# Fitting an antibody Fv to the UPF0102 protein SAMN05444486_101672

The target was UPF0102 protein SAMN05444486_101672 from Lentibacter, and the binder was an antibody Fv, a heavy-chain and a light-chain variable domain.

Target sequence: METKILPKKTTSARQRGATAYHAGLAAESIAQRHYEQAGYTLLVQRWRGKAGEIDLIFSKNDETVFVEVKRARDFSQAVERIGPAQMVRIATAAEEYAARLPKGLLSSMRIDVALVNGTGACHVVKNAFGA

Starting binder, heavy-chain then light-chain: VH: QVQLQQSGADLVRPGASVKLSCTASGFTLTINYMHWVKQRPEQGLEWIGRIMLNVGLTKYAPKFQDKATLTADTSSNTAYLQLSSLTSEDTAVYYCGRISEEESWGQGTTLTVSS VL: DIVMTQSQKLMSTSVGDRVSITCKASQIVKDLLAWYQQKPGQSPKPLIYLASKRHTGVPDRFTGSGSGTDFTLTINNVQSDDLADYFCLQLGSTPYTFGAGTKLELK

This is the structural model for those sequences.
Amino acid sequence: METKILPKKTTSARQRGATAYHAGLAAESIAQRHYEQAGYTLLVQRWRGKAGEIDLIFSKNDETVFVEVKRARDFSQAVERIGPAQMVRIATAAEEYAARLPKGLLSSMRIDVALVNGTGACHVVKNAFGA
Amino acid sequence: QVQLQQSGADLVRPGASVKLSCTASGFTLTINYMHWVKQRPEQGLEWIGRIMLNVGLTKYAPKFQDKATLTADTSSNTAYLQLSSLTSEDTAVYYCGRISEEESWGQGTTLTVSS
Amino acid sequence: DIVMTQSQKLMSTSVGDRVSITCKASQIVKDLLAWYQQKPGQSPKPLIYLASKRHTGVPDRFTGSGSGTDFTLTINNVQSDDLADYFCLQLGSTPYTFGAGTKLELK
Repeated sequence: METKILPKKTTSARQRGATAYHAGLAAESIAQRHYEQAGYTLLVQRWRGKAGEIDLIFSKNDETVFVEVKRARDFSQAVERIGPAQMVRIATAAEEYAARLPKGLLSSMRIDVALVNGTGACHVVKNAFGA
Repeated sequence: QVQLQQSGADLVRPGASVKLSCTASGFTLTINYMHWVKQRPEQGLEWIGRIMLNVGLTKYAPKFQDKATLTADTSSNTAYLQLSSLTSEDTAVYYCGRISEEESWGQGTTLTVSS
Repeated sequence: DIVMTQSQKLMSTSVGDRVSITCKASQIVKDLLAWYQQKPGQSPKPLIYLASKRHTGVPDRFTGSGSGTDFTLTINNVQSDDLADYFCLQLGSTPYTFGAGTKLELK
């Protein structure tokens, strides 16, 4: 699992960092609308645990769904770019969130990857960390 | 619905290692945990740890931190409990269990550690 | 570690009776408490989860109650098939811990 810390930056680097941050927020909004149109209820956005941040958390039919949002031009290969360390980080953060639920780790849970491209198309890979 | 089949009884020497298996049939799209439990007649039931099958994320009881290693093979739906540096205290029945609203337990594996 | 205490190791009963088996946690575990039945040579059989919810196929004469630290498994109209060991498991905090068990036998 790898956590990245932004280095100290010049004015040009700060502008690029700010632009990437805003593009990430747009992708998360697109993914959120996609899930809500499919009947999911947003529980929290950008939830911060000790192990890291989860982009979106939803509920539907007594199932808690943790969503990692990725920007991708080519949906067919985007999930392959999630490495083992990132998968462990996301799963650990999901456990932290779920432990606070009334049913704890007995809660029904799923981890998805939502892929968003430059045109605003959204493709969901359900249970993306499954076999 | 989910059925858990454990590996057969094993007889091993002190100091050796052993790897016990637990194979699940039946799947869900949800996160799945496998728990491991040790049972001895005079000591009762002890939770060893759990593993999140799809990611391999583990949690151990402190007592078993240096004794047990939990792994999983998602392609075969099999979880493993490896026990190292075996002593007579490791003689027990070991269970795997899916502790959930749809709960199932394996049949148990008897491990005997004898010189 | 959270200690789970089942104060009675052995309870004698008769068919048709009502029995209550208790389990006390040394710390609050909310409703994250399970009950199991075990017969010799068998794996634990799940009875109750979340303190009070019966697993599928468990007769409604088995009732779980309590919250926090004090929990009770009640068996109404005891049947001969109910003679077994009963134990609790807390799932509130790792390491998860079992009670030592209560054996239910005939008078």

Residues are numbered sequentially along each chain, not by an antibody scheme. Every interface described here was modelled by computer, and every binding effect was predicted from those models; nothing was measured.

## The site on the target

The heavy-chain sat over a target helix running from Met87 to Arg100, a strand at Met109 to Ile111, and the loop from Asn127 to Ala131. The light-chain covered the neighbouring loop, Leu101 to Leu106.

In the starting model, heavy-chain Arg50 formed a salt bridge with target Glu95, and heavy-chain Tyr33 hydrogen-bonded to the same residue. Heavy-chain Val55, Met52 and Leu57 rested on the helix around target Ala91. Heavy-chain Glu101 paired with target Lys103, which also lay against light-chain Leu32 and Leu50.

## CDR-H1 and light-chain position 30

The first design joined heavy-chain L29D, in CDR-H1, with light-chain K30R, in CDR-L1. For this binder, the pair was predicted to help binding, and it became the baseline. Heavy-chain Leu29 had rested on target Asn127; Asp29 instead hydrogen-bonded to Asn127 through its own backbone. Light-chain Lys30 had no steady contact, whereas Arg30 reached the backbone of target Ala99 and Leu101. A polar residue probably suits the surroundings of Asn127 better than leucine does, but the two mutations were not separated here.

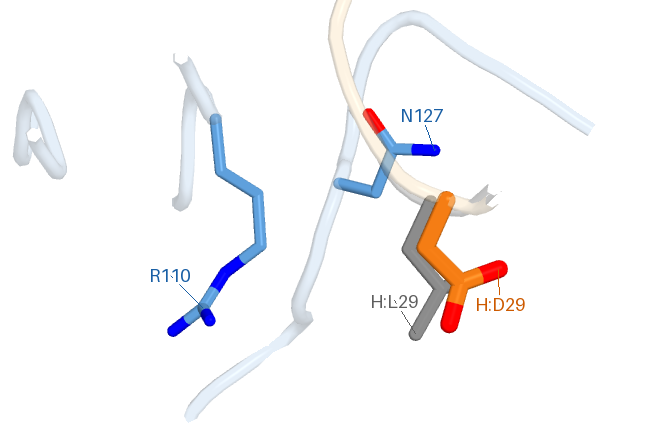
Heavy-chain L29D near target Arg110 and Asn127, with the old side chain in gray, the new one in orange and the target in blue. The close-ups each come from a single predicted structure, whose polar contacts are dashed; only those that persist from model to model count as bonds in the text.

The next design was light-chain R30L. In this variant, recognition of the target was predicted to be far poorer, so Arg30 stayed. Leu30 made no steady contact, and the hydrogen bonds to the backbone of target Ala99 and Leu101 were gone. Light-chain Leu91 did gain packing on target Leu106. The likely problem was a greasy side chain where a polar one had been.

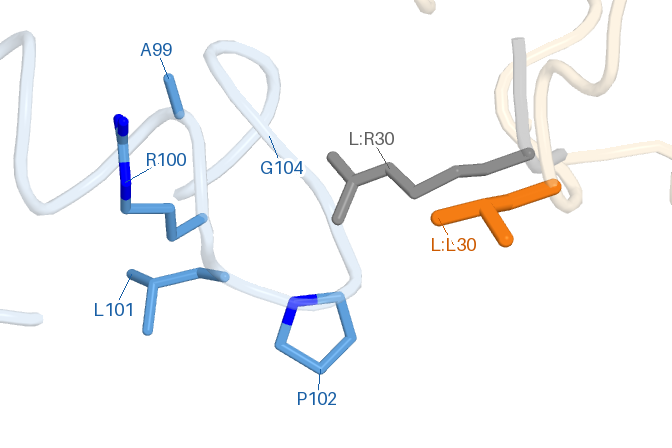
Light-chain R30L beside target Ala99, Arg100, Leu101, Pro102 and Gly104.

Heavy-chain I31F, back in CDR-H1, was predicted to leave the antibody a weaker binder, and the baseline was kept. Ile31 shared a backbone hydrogen bond with target Met109 and packed against Met109, Arg110 and Ile111. Phe31 kept the backbone bond and the contacts with Met109 and Ile111, added target Ala94 and gave up Arg110. The contacts were largely preserved, so the loss may reflect the poorer fit of a bulkier, flat ring.

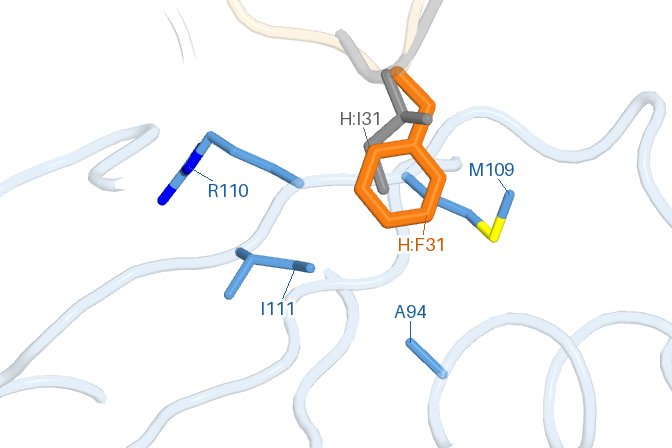
Heavy-chain I31F against target Ala94, Met109, Arg110 and Ile111.

## Heavy-chain position 50 and light-chain position 94

Heavy-chain R50K, in CDR-H2, was predicted to lower binding to the target, and Arg50 was retained. Lys50 still made the salt bridge with target Glu95, so the listed contacts do not explain the result. The positive charge alone was evidently not enough to match arginine in the model; arginine's larger side chain may matter too.

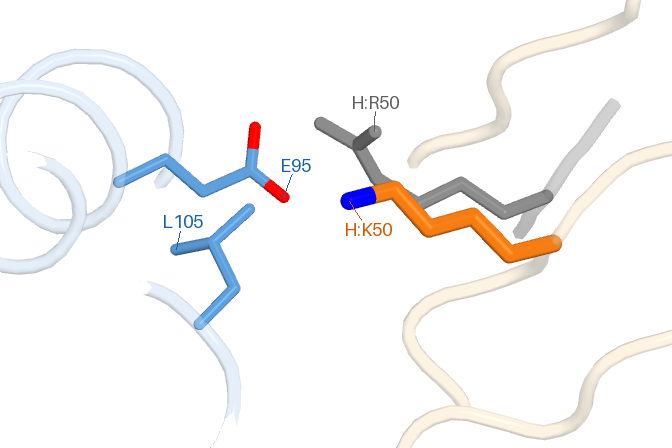
Heavy-chain R50K facing target Glu95 and Leu105.

Light-chain T94D changed a CDR-L3 residue that had no steady target contact. With this mutation included, the binder was predicted to outbind the baseline, and it was carried forward. Asp94 touched nothing on the target either. The changes lay elsewhere: heavy-chain Arg50 now packed on target Leu105, light-chain Tyr49 on target Leu106, and light-chain Arg30 also hydrogen-bonded to the backbone of target Arg100, while heavy-chain Met52 lost its contact with target Glu95. Why Asp94 should cause these shifts is not clear from the contacts.

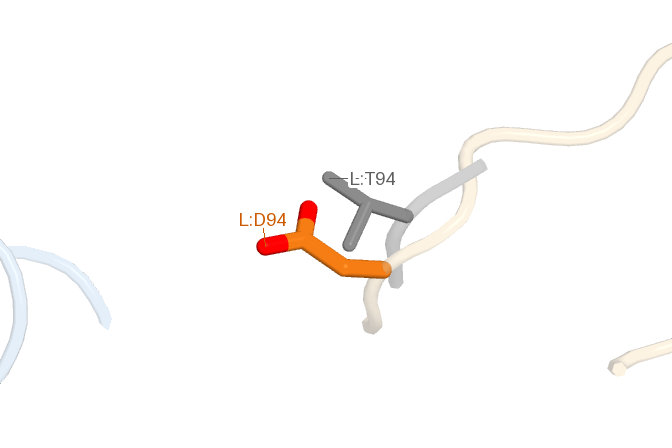
Light-chain T94D, with no target residue close enough to be drawn.

Heavy-chain R50V returned to CDR-H2. For this binder, it was predicted to hinder binding severely, and the baseline stood. Arg50 had held its salt bridge with target Glu95 and packed on Leu105. No pose of Val50 was reliable enough to read contacts from. Still, valine has no charge to offer Glu95, which probably accounts for much of the predicted loss.

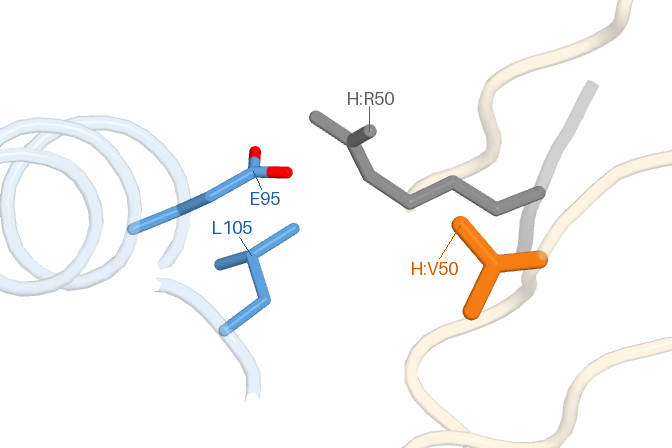
Heavy-chain R50V in the neighbourhood of target Glu95 and Leu105.

## The tip of CDR-H2

Heavy-chain N54G removed a side chain near the target's Phe129 to Ala131 loop. In this variant, recognition of the target was predicted to be better, and Gly54 joined the baseline. Asn54 had packed on target Gly130; Gly54 only grazed Phe129, Gly130 and Ala131. In exchange, neighbouring heavy-chain Val55 formed a backbone hydrogen bond with target Phe129, and heavy-chain Thr74 settled against target Ala131. Some contacts were lost, including the light-chain Arg30 bond to target Arg100. The smaller residue may have let the loop sit more favourably.

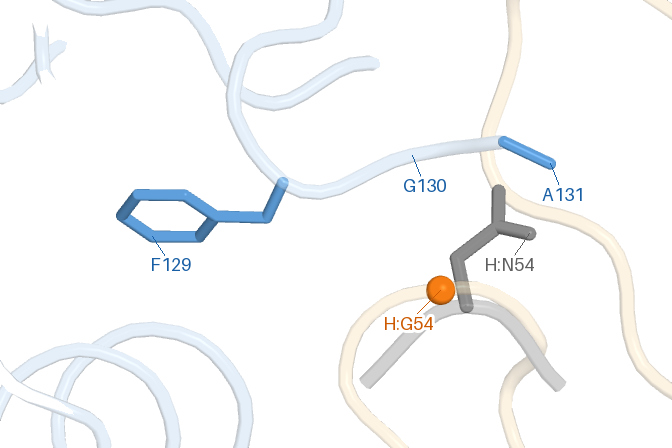
Heavy-chain N54G alongside target Phe129, Gly130 and Ala131.

Heavy-chain D29S+L53F combined a CDR-H1 mutation with one in CDR-H2. Together they were predicted to leave an equally good binder, with no gain to justify changing the baseline. Asp29 had only brushed target Arg110 and Asn127, and Leu53 only Phe129 and Gly130; neither Ser29 nor Phe53 made a steady contact. Heavy-chain Thr30 gained a hydrogen bond to target Glu63 and packing on Arg110. With so little contact at either position beforehand, a small net effect is plausible, although opposing effects could also have cancelled.

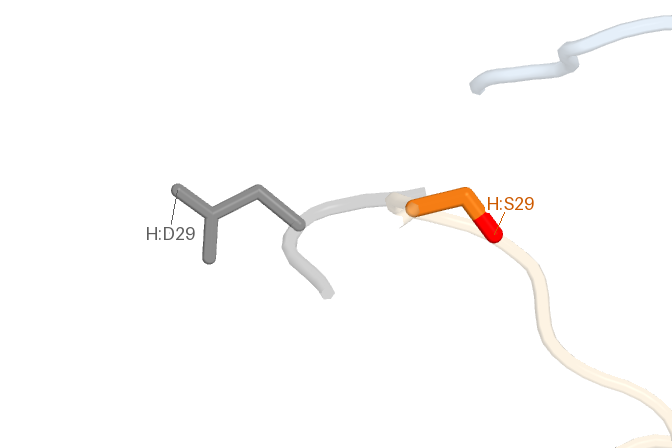
Heavy-chain D29S, with the old binder laid onto the new pose and no target residue close enough to be drawn.

Heavy-chain V55M, also at the tip, was predicted to lower binding to the target, so Val55 remained. Val55 packed on target Val88, Ala91 and Phe129 and shared the backbone hydrogen bond with Phe129. Met55 kept Ala91 and Phe129 and reached Met87, but lost Val88 and the backbone bond. Heavy-chain Tyr33 picked up target Leu105 and Met109, which did not make up the difference. The longer side chain probably fitted less neatly than compact valine.

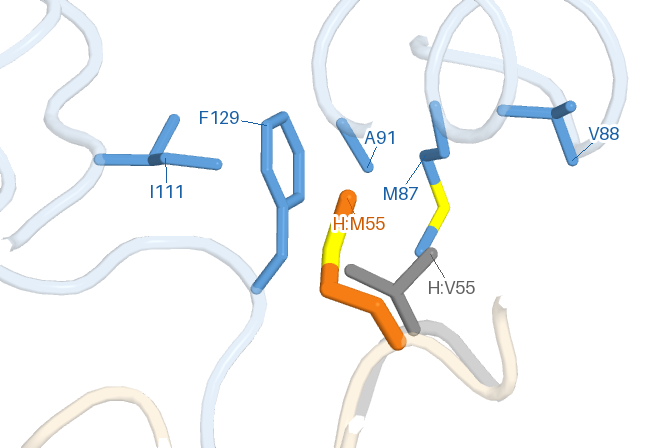
Heavy-chain V55M over target Met87, Val88, Ala91, Ile111 and Phe129.

## The light-chain loops around Lys103

Light-chain L32Q+Y96I altered CDR-L1 and CDR-L3 together. With both included, the binder was predicted to underperform the baseline, and neither was kept. Leu32 had packed on target Lys103 and Gly104; Gln32 instead hydrogen-bonded to the backbone of target Pro102. Position 96 only skimmed target Leu105 before and after. Heavy-chain Val55 also lost its backbone bond with target Phe129. Lost packing at position 32 may have contributed, but the pair cannot be untangled.

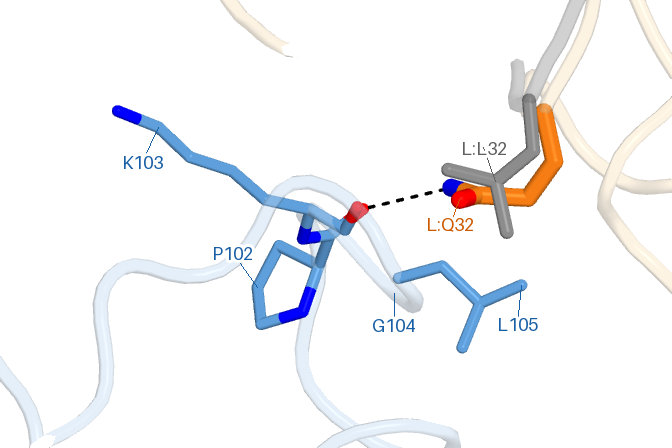
Light-chain L32Q next to target Pro102, Lys103, Gly104 and Leu105.

Light-chain L50V, in CDR-L2, was predicted to be binding-neutral for this antibody, and Leu50 stayed. Leu50 had packed on target Lys103 and Leu106, while the shorter Val50 kept only Lys103. Light-chain Tyr49 moved onto Leu106, which may have compensated for the smaller side chain.

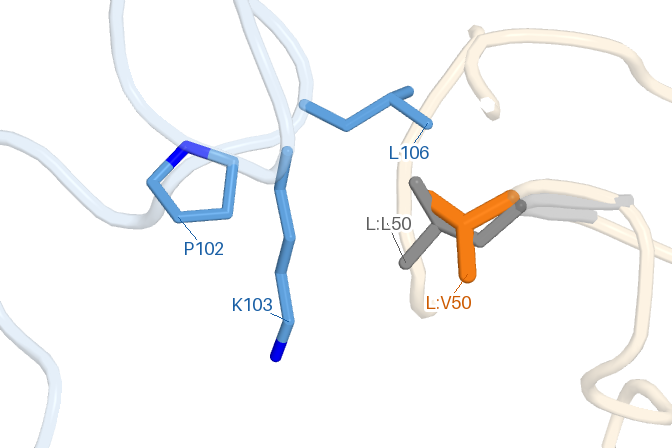
Light-chain L50V close to target Pro102, Lys103 and Leu106.

Light-chain R30K restored the starting residue at position 30. In this variant, recognition of the target was predicted to be intact, about level with the baseline, which was left unchanged. Arg30 had bonded to the backbone of target Ala99 and Leu101; Lys30 kept only the Leu101 bond, and heavy-chain Glu101 lost its packing on target Lys103. Both side chains are polar, which may be why the exchange cost so little.

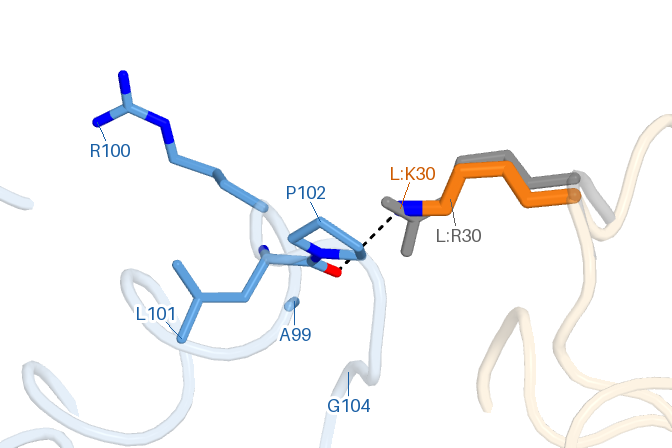
Light-chain R30K by target Ala99, Arg100, Leu101, Pro102 and Gly104.

Light-chain R30N was likewise predicted to leave an equally good binder, and Arg30 was again retained. Asn30 made no steady contact, so both backbone hydrogen bonds disappeared, as did heavy-chain Glu101's packing on target Lys103. The result suggests those bonds were not essential, and that the trouble with Leu30 lay more in its greasy character than in the contacts it gave up.

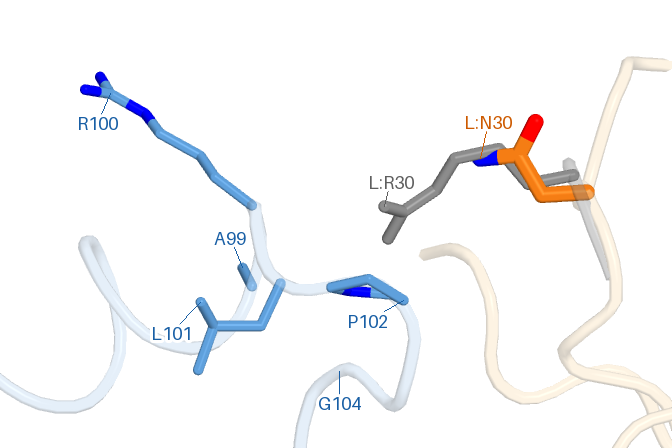
Light-chain R30N and target Ala99, Arg100, Leu101, Pro102 and Gly104.

Light-chain L32Y+L50Y placed two aromatic residues around the Lys103 loop. The pair was predicted to lower binding to the target, and the baseline was kept. Tyr32 bonded to the backbone of target Leu101 and Pro102 and packed on Pro102, Lys103 and Gly104. Tyr50 bonded to the backbone of Pro102 and packed on Pro102 and Lys103, but no longer on Leu106. Light-chain Arg30 lost its bonds to Ala99 and Leu101. More local contacts did not bring a better prediction; crowding by two bulky rings is a possible reason, with no way to apportion it.

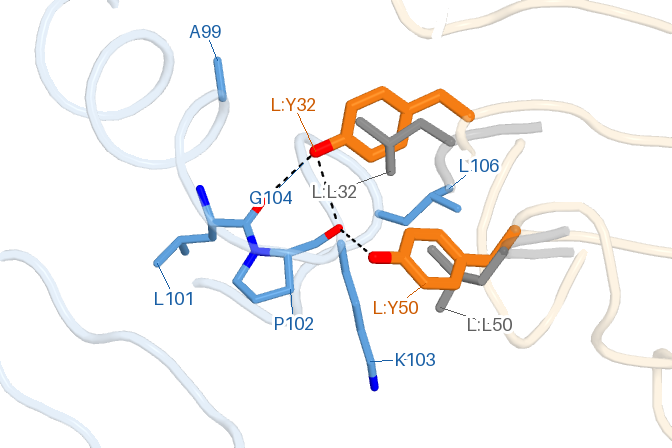
Light-chain L32Y+L50Y around target Ala99, Leu101, Pro102, Lys103, Gly104 and Leu106.

Light-chain L32H changed position 32 alone. With His32 included, the binder was predicted to track the baseline closely, so Leu32 stayed. His32 still packed on target Lys103, lost Gly104, and gained a hydrogen bond to the backbone of Pro102. Keeping the Lys103 contact while adding a polar one may have balanced the exchange.

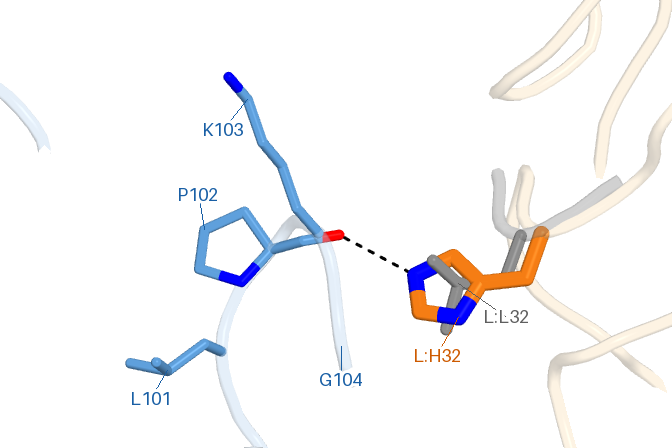
Light-chain L32H with target Leu101, Pro102, Lys103 and Gly104.

## Heavy-chain position 50 with CDR-H3

Heavy-chain R50I+I99F paired the CDR-H2 position facing target Glu95 with a CDR-H3 residue that only grazed target Leu106. For this binder, the combination was predicted to hinder binding severely, and the baseline was unchanged. Neither new side chain had a pose dependable enough to interpret. Losing the positive charge opposite Glu95 is a likely contributor, in keeping with R50V, but the share due to Phe99 is unknown.

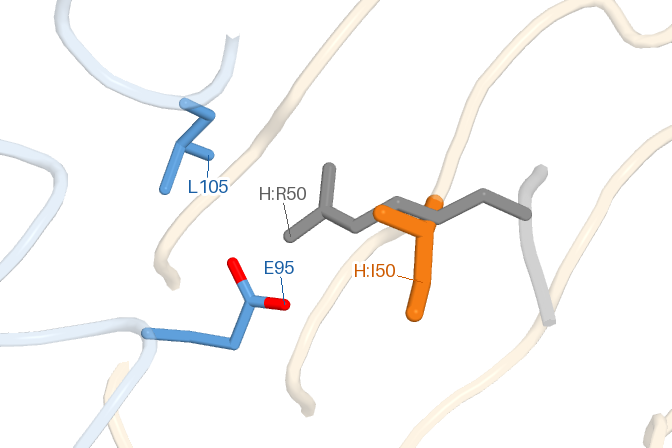
Heavy-chain R50I near target Glu95 and Leu105.

## The final design

The best design carried heavy-chain L29D+N54G and light-chain K30R+T94D. It was predicted to bind far better than the starting antibody.

Final binder, heavy-chain then light-chain: VH: QVQLQQSGADLVRPGASVKLSCTASGFTDTINYMHWVKQRPEQGLEWIGRIMLGVGLTKYAPKFQDKATLTADTSSNTAYLQLSSLTSEDTAVYYCGRISEEESWGQGTTLTVSS VL: DIVMTQSQKLMSTSVGDRVSITCKASQIVRDLLAWYQQKPGQSPKPLIYLASKRHTGVPDRFTGSGSGTDFTLTINNVQSDDLADYFCLQLGSDPYTFGAGTKLELK

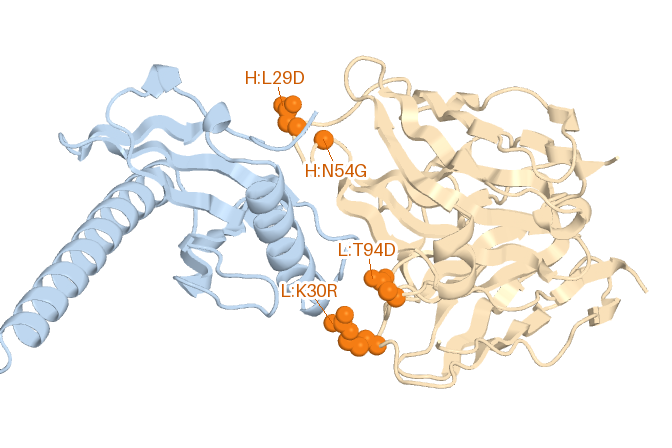
The whole final complex, with the target in pale blue, the binder in pale orange and the side chains that differ from the start as orange spheres.

## What this target wants from a binder

The predictions most clearly favor arginine at heavy-chain position 50, opposite target Glu95. Lysine was predicted to be weaker despite keeping the salt bridge, and valine far weaker; isoleucine also fared very badly, though alongside I99F. Uncharged, greasy residues are best avoided there.

Around the helix and strand, the predictions favor compact hydrophobic residues: isoleucine over phenylalanine at heavy-chain position 31, and valine over methionine at 55. Glycine is favored at 54, beside the Phe129 to Ala131 loop. Heavy-chain Tyr33 and Glu101 made polar contacts with target Glu95 and Lys103 throughout the baseline models, but were never varied.

Light-chain position 30 seems to want a polar side chain: arginine, lysine and asparagine scored alike in the later baseline, while leucine was predicted to be far worse in an earlier one. Around target Lys103, leucine or histidine at light-chain position 32 and leucine or valine at 50 look acceptable. Tyrosine at both together is disfavored, as is glutamine at 32 combined with Y96I, though neither pair shows which mutation was at fault.

Aspartate at light-chain position 94 is favored without a contact to explain it. Aspartate at heavy-chain position 29 is a more tentative choice, since it was only ever tested in combination.